# A helical minibinder against an Rrf2 family regulator

The surface covered by this minibinder ran across two neighbouring helices of the target, the loop between them, a glycine-rich loop and the C-terminal end. The target was a group III Rrf2 family transcriptional regulator from Oxalobacteraceae.

Target sequence: MKSSRFAVAAHILVSVEYATRGGEVFLPSTAIATSVNTNPVFVRELLRKLSKAKLVLTKEGKGGGVQLARPASDINLAEIYQAVEEGPVLKHNTRSKDLCCPVSCGMDMVLDPVVSEVEGALLEILRERKLSELVNKIADKTEA

Starting binder, 79 residues: SEREENETELALFILEINLSPEFRAIYGREERRRIRDEVRQAMVDYQRDPNSPEGREGLRIFRERHAEFLRRLEEYRRQ

Co-folded model of the target and the binder:
């Protein structure tokens, strides 16, 4: 998979907002996969995570599909990121902390505050942005 | 199934007419608004009951608008 999970998830949610305005329509997952132009299995995985985070509602069966669970103005980008991304941007592998060499253990201790600070700053930036901002910016481009 | 295929195509067209710069380039603002409203209502009617008179009319409207858009898109791209 070449696209970030966050970027694909944002695309999905923008598509859902445009297709379902006012909760009258459910966007079929096949339409989502085609629109994003990516593996349908990956799209279903992201939709499952977005549903678990209460960002989308799904309806099974005929006439079913996907809608936003909350208004786009109530969904911030940090929620999307946290729902679909696995761990912080700066990652380290600690299979067993009790068995690390002195240098490896020391580096983890020194880097942990830096990793936390970066992740906090990332989430702070994303939290200040709403899904509705993305939707409105695209709408401005299509209406101009 | 035929219903699922039609719903997918309709939904994709809704996305196209809302997100495509080409749709904006081809149609004027008022006409874009009317087409978007008309196609969204077609989807509502079709999803509710594809076999009702409203659902059948919705599918017909979608097919007519989609064919018209594709013809105009082809013309636009030749320029």
């Amino acid at each position: 998979m070449k696209s970030s999970r966050f970027a694909v998830a944002a695309h999905i949610l923008v598509s859902v907002e445009y297709a379902t305005r006012g909760g009258e329509v459910f966007l079929p997952s096949t339409a989502i996969a085609t629109s994003v132009n990516t593996n349908p299995v990956f799209v279903r995985e992201l939709l499952r995570k977005l549903s678990k985070a209460k960002l989308v509602l799904t309806k099974e069966g005929k006439g079913g599909g996907v809608q936003l669970a909350r208004p786009a103005s109530d969904i911030n980008l940090a929620e999307i990121y946290q729902a679909v991304e696995e761990g912080p941007v700066l990652k380290h592998n600690t299979r067993s902390k009790d068995l690390c060499c002195p240098v490896s253990c020391g580096m983890d201790m020194v880097l942990d505050p830096v990793v936390s600070e970066v992740e906090g700053a990332l989430l702070e930036i994303l939290r200040e942005r709403k899904l509705s901002e993305l939707v409105n910016k695209i709408a401005d481009k299509t209406e101009a | 199934s035929e219903r699922e295929e039609n719903e997918t195509e309709l939904a994709l067209f809704i996305l196209e007419i809302n997100l495509s710069p080409e749709f904006r380039a081809i149609y004027g603002r008022e006409e874009r608004r009317r087409i978007r409203d008309e196609v969204r209502q077609a989807m509502v009617d079709y999803q509710r009951d594809p076999n009702s008179p409203e659902g059948r009319e919705g599918l017909r409207i979608f097919r007519e608008r989609h064919a018209e858009f594709l013809r105009r898109l082809e013309e636009y791209r030749r320029q």

All structures and effects on binding described here were computed by a prediction model, and none was measured in the laboratory. Each round was compared with its parent, the best design up to that point.

## Helix 1 and the target's central surface

Round 1 made A11Y in binder helix 1, where Ala11 rested against target Pro28. Predicted affinity was lower, and the starting design remained the parent. The variant could not be placed reliably on the target, but a tyrosine ring may have been too large for a space that suited a methyl group.

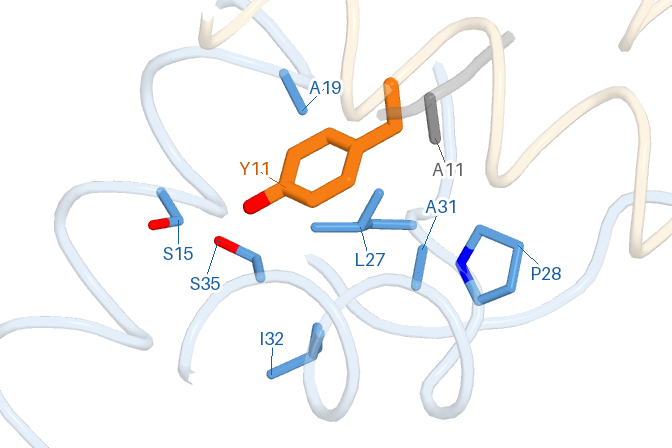
A11Y near target Leu27, Pro28 and Ala31, with the old side chain in gray, the new one in orange and target residues in blue. Only one of the repeated predictions is pictured each time, with dashes for its possible hydrogen bonds; a bond that most other predictions lack is treated as absent in the text.

Round 2 combined R3K+L15M. Binder Arg3 lay against target Lys62, and binder Leu15 against target Ser15. The pair was predicted to weaken binding and was dropped. No dependable binding geometry emerged. Flexible methionine may have filled the leucine's space less well, although the two substitutions were not separated.

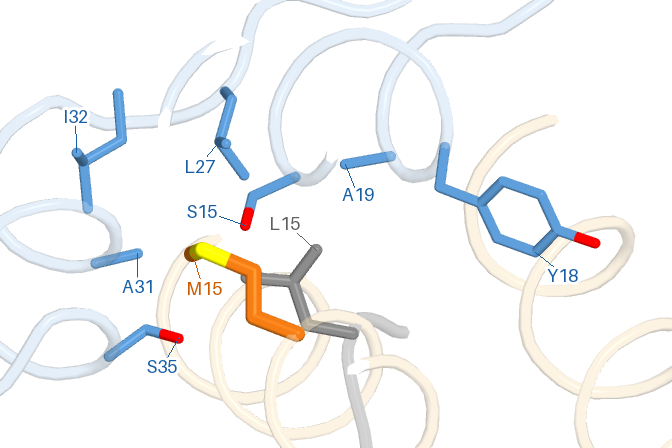
L15M among target Ser15, Tyr18, Ala19 and Leu27.

## Around the target's C-terminus

In round 3, R24A+R36L replaced two binder arginines. Arg24 had touched target Lys141 and Thr142, hydrogen bonding to the Lys141 backbone, while Arg36 had formed a salt bridge with target Glu143. Predicted affinity was essentially unchanged, so the parent stayed. Ala24 only grazed Thr142, Leu36 had no lasting contact, and binder Leu15 gained a contact with target Ala19. These polar links probably contributed little, or the new packing offset their loss.

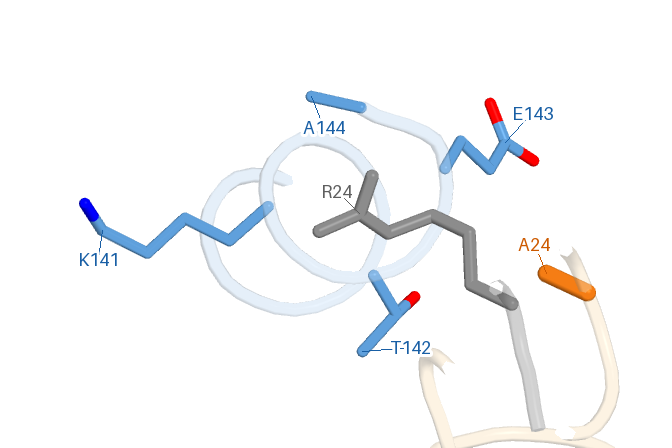
R24A beside target Lys141, Thr142, Glu143 and Ala144.

Round 4, R24Q+Q47V, changed the same Arg24 together with binder Gln47, which hydrogen bonded to the backbone of target Phe26. The result was a poorer predicted binder and was set aside. Its position on the target was uncertain. Since losing Arg24 had been tolerated in round 3, the likelier cause was Val47, whose side chain cannot hydrogen bond.

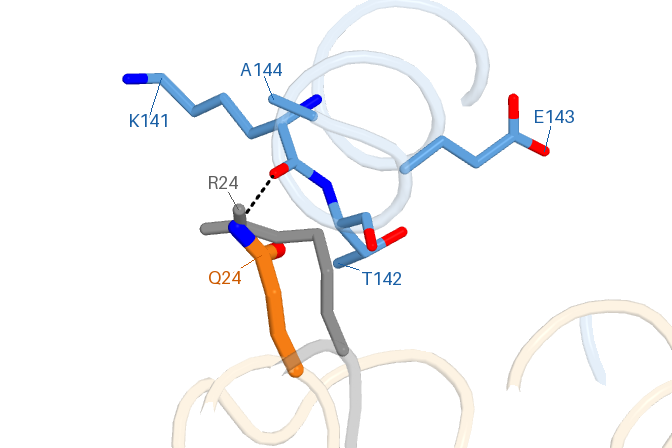
R24Q with target residues Lys141 through Ala144.

Round 5 tested L19I in the binder loop after helix 1, where leucine touched target Tyr18 and Ile138. Binding was predicted to stay about the same, and leucine was retained. Ile19 merely brushed target Thr142, suggesting that the original packing was not essential.

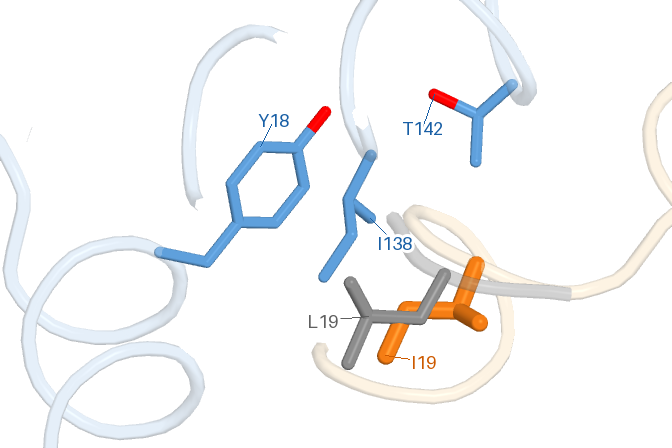
L19I near target Tyr18, Ile138 and Thr142.

## The target's loops and the interface edges

Round 6 introduced M43F in binder helix 3, where methionine lay against target Val25. This was predicted to strengthen binding, and the variant became the parent. Phe43 met the same valine. With no new partner to explain the gain, one possibility was that a rigid ring covered this hydrophobic side chain better than a flexible chain did.

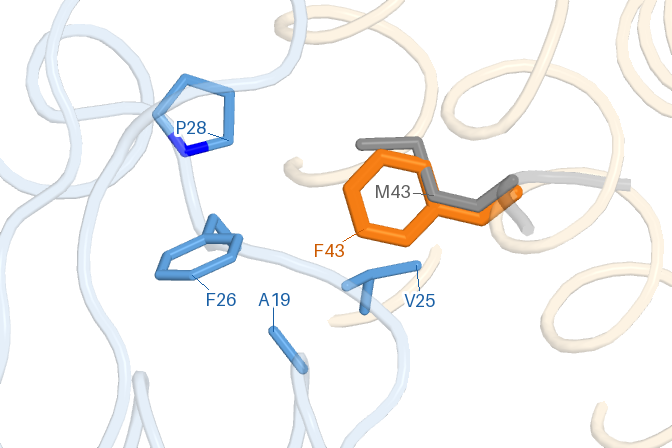
M43F alongside target Ala19, Val25, Phe26 and Pro28.

Round 7 paired R3Y+Q47F. Binder Arg3 still touched target Lys62, and binder Gln47 now contacted target Val25 and Gly63 while keeping its bond to the Phe26 backbone. Predicted affinity was much lower, and neither substitution was kept. The model found no convincing arrangement. As in round 4, losing the glutamine's hydrogen bond was a plausible cause, though Tyr3 may have contributed.

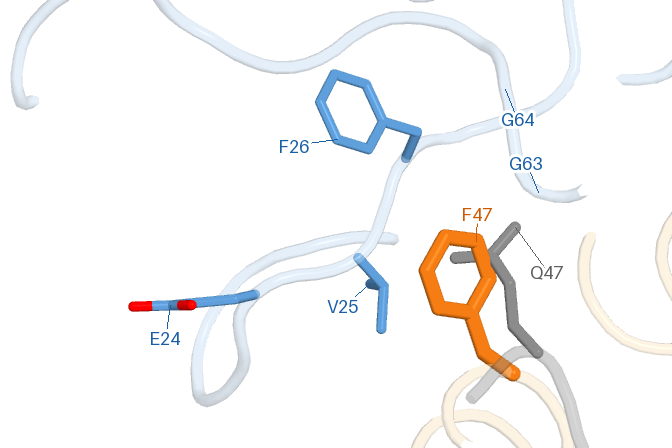
Q47F near target Val25, Phe26, Gly63 and Gly64.

Round 8, V44W+Q47I, replaced that glutamine along with binder Val44, which sat against target Glu24 and Val25. The variant was a far poorer predicted binder and was discarded. Its contacts could not be assigned with confidence. Isoleucine could not supply the hydrogen bond, and tryptophan may also have crowded the target loop.

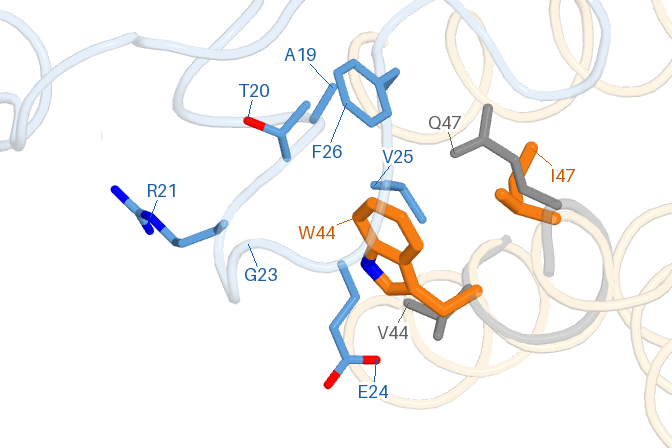
V44W+Q47I laid onto the parent's pose, near target Gly23, Glu24, Val25 and Phe26.

In round 9, E7L+R48N altered binder Glu7, which skimmed target Pro28 and Gly63, and binder Arg48, which formed a salt bridge with target Glu24. Together they were predicted to weaken binding greatly, leaving the parent in place. No reliable complex was obtained. Losing the charge pair may have mattered, but its effect could not be separated from that of Leu7.

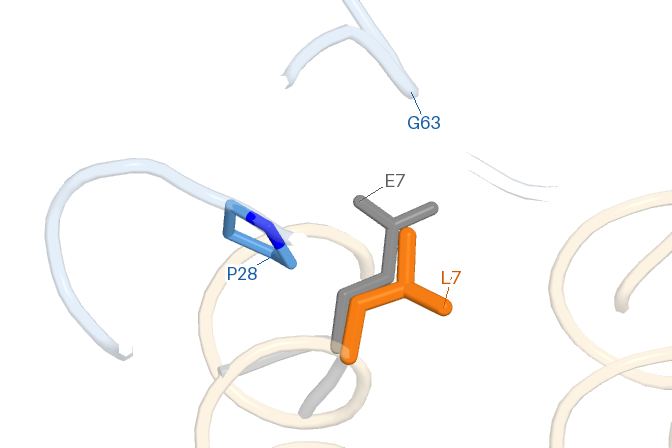
E7L beside target Pro28 and Gly63.

Round 10 made R24I+R36F. In this parent, binder Arg24 hydrogen bonded to the backbones of target Lys141 and Ala144 and touched Thr142, while binder Arg36 paired with target Glu143. Predicted affinity fell, so both arginines stayed. The variant's placement was unresolved. Because alanine and leucine had been tolerated here, the trouble may have been bulkier hydrophobic groups at a polar edge, although the parent also differed.

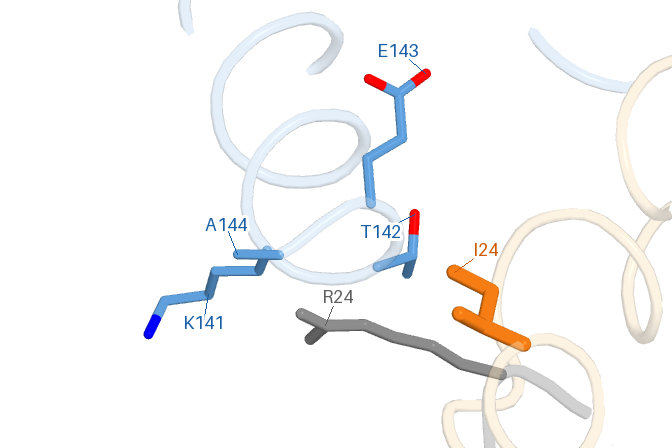
R24I near target Lys141, Thr142, Glu143 and Ala144.

Round 11 tried R3N alone, shortening the binder side chain that reached target Lys62. The variant was a comparable predicted binder and did not replace the parent. Asn3 made no persistent contact, while binder Glu7 settled against target Pro28. The Lys62 contact thus seemed dispensable, which pointed toward the accompanying substitutions in rounds 2 and 7.

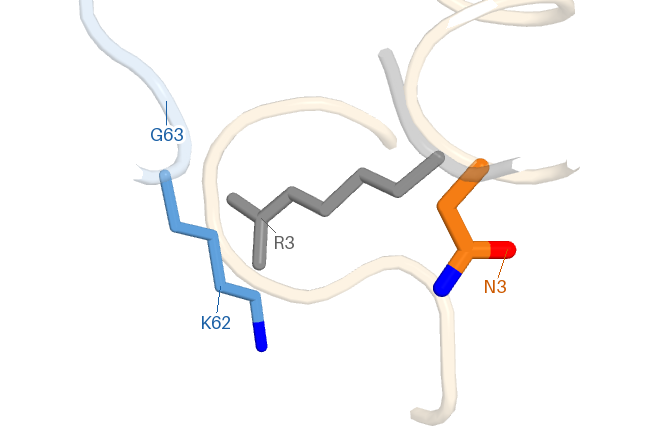
R3N next to target Lys62 and Gly63.

## The target's helices and the Arg21 rim

Round 12 placed L15V at the binder position facing target Ser15. Predicted affinity dropped sharply, and leucine was kept. The model could not settle on a bound position. Shorter, β-branched valine probably reached the target less well and suited the helix less. Alongside the methionine variant, this suggested that leucine's shape mattered beyond its hydrophobicity.

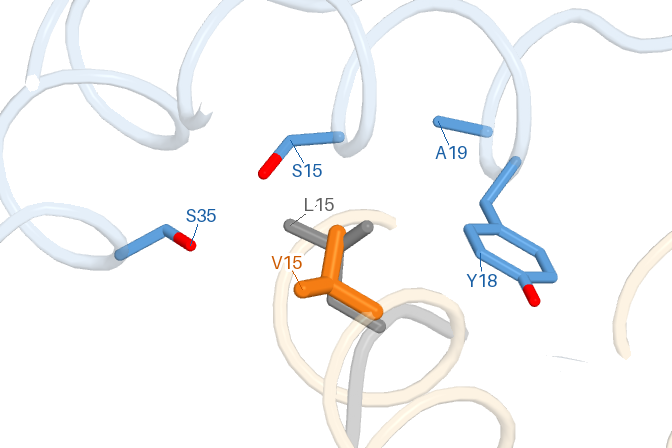
L15V among target Ser15, Tyr18, Ala19 and Ser35.

Round 13 combined R40F+H66R. Binder Arg40, in helix 3, hydrogen bonded to the backbone of target Tyr18, whereas His66, in helix 4, had no regular contact with the target. This was a far better predicted binder and became the parent. Phe40 lay against target Thr20, Arg21 and Val25, and Arg66 still lacked a consistent partner. Target Arg21 also gained a salt bridge with binder Asp37 and a hydrogen bond with the backbone of binder Arg36, while binder Arg29 bonded to the backbone of target Glu143.

The ring probably added hydrophobic packing, and removing a positive charge may have let Arg21 approach. The contacts pointed to R40F, but neither substitution was tested alone.

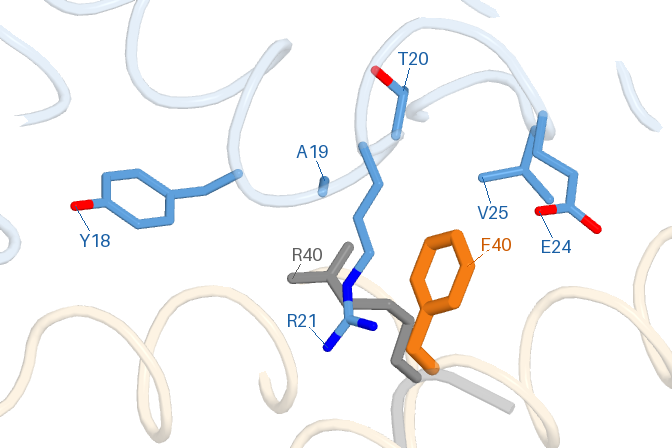
R40F with target Tyr18, Thr20, Arg21 and Val25.

Round 14, D37E, lengthened the binder's salt-bridge partner for target Arg21 by one methylene group. It was predicted to weaken binding and was not carried forward. Glu37 kept the salt bridge, so the contacts did not explain the decline. The longer chain may have been more costly to hold in place.

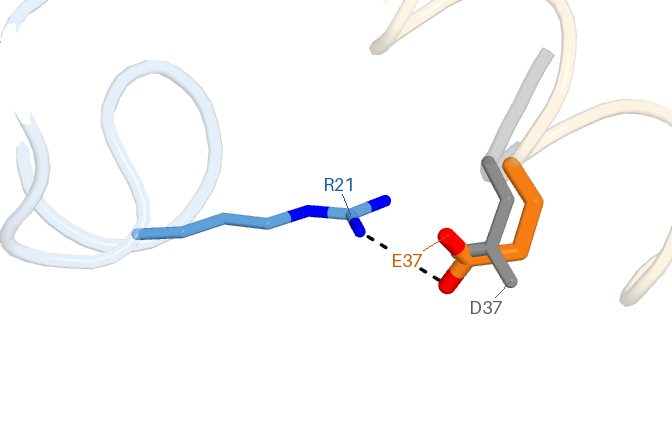
D37E beside target Arg21.

Round 15 introduced L12H in binder helix 1, where leucine covered target Ala31 and Thr34. Predicted affinity was lower, and the parent stood. His12 touched only Thr34. Binder Arg24 also lost a hydrogen bond to the backbone of target Thr142, and binder Phe40 lost contact with target Val25. A polar ring likely suited this patch less well and may have shifted the binder.

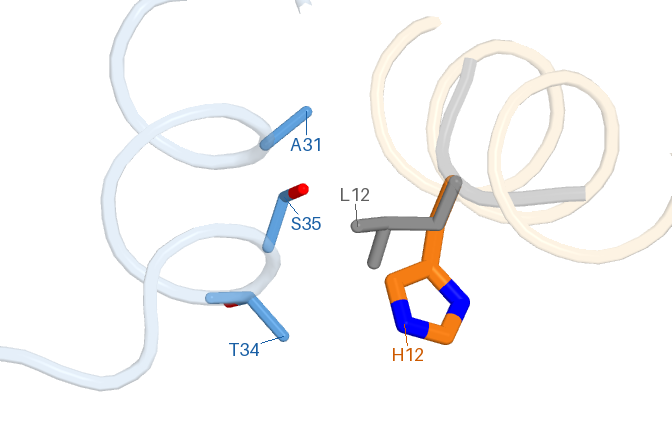
L12H near target Ala31, Thr34 and Ser35.

Round 16 made N18L at the end of binder helix 1, where asparagine lay against target Tyr18. Predicted affinity rose, and the substitution was kept. Leu18 itself only grazed target Tyr18 and Thr142, but binder Ile14 gained packing with Tyr18, and binder Leu15 with target Ala19 and Leu27. Meanwhile, binder Thr8 lost packing with target Thr30, binder Arg24 its bond to the Thr142 backbone, and binder Arg32 a salt bridge with target Glu143. The benefit was probably indirect, with closer hydrophobic seating of helix 1 outweighing those losses.

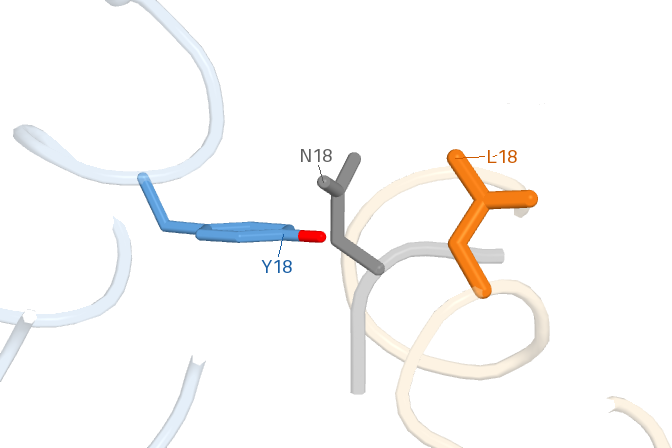
Binder substitution N18L beside target Tyr18.

## The interface as a whole

The best design carried N18L+R40F+M43F+H66R. It was a far better predicted binder than the starting design, and its interface was modelled with confidence.

Final binder: SEREENETELALFILEILLSPEFRAIYGREERRRIRDEVFQAFVDYQRDPNSPEGREGLRIFRERRAEFLRRLEEYRRQ

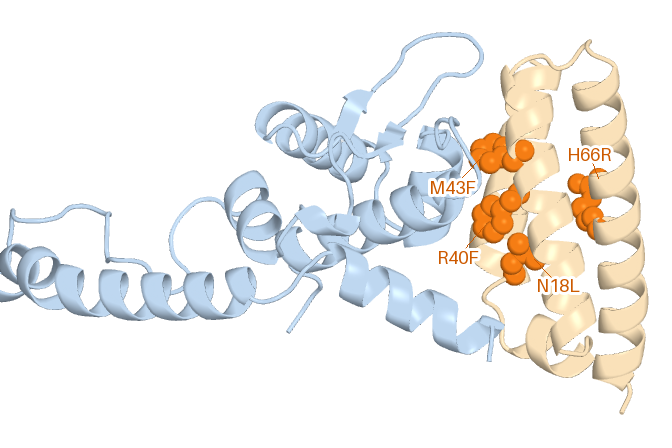
The final complex, with the target in pale blue, the binder in pale orange and side chains that differed from the start as orange spheres.

The predictions favored hydrophobic contact from two binder helices. On helix 1, they preferred Leu12 against target Ala31 and Thr34, Leu15 against target Ser15, Ala19 and Leu27, a small residue at position 11, and leucine over asparagine at 18. On helix 3, they favored aromatic rings at 40 and 43, covering the target from Tyr18 to Val25, and aspartate over glutamate at 37. Binder Gln47, bonded to the backbone of target Phe26, appeared worth preserving, as did Val44, Glu7 and Arg48, although these were changed only in pairs.

Binder positions 3, 19, 24 and 36 tolerated some substitutions with no predicted gain. The predictions argued against a large ring at 11, histidine at 12, reshaping Leu15, hydrophobic replacements for Gln47, and bulky hydrophobic side chains at 24 and 36 together.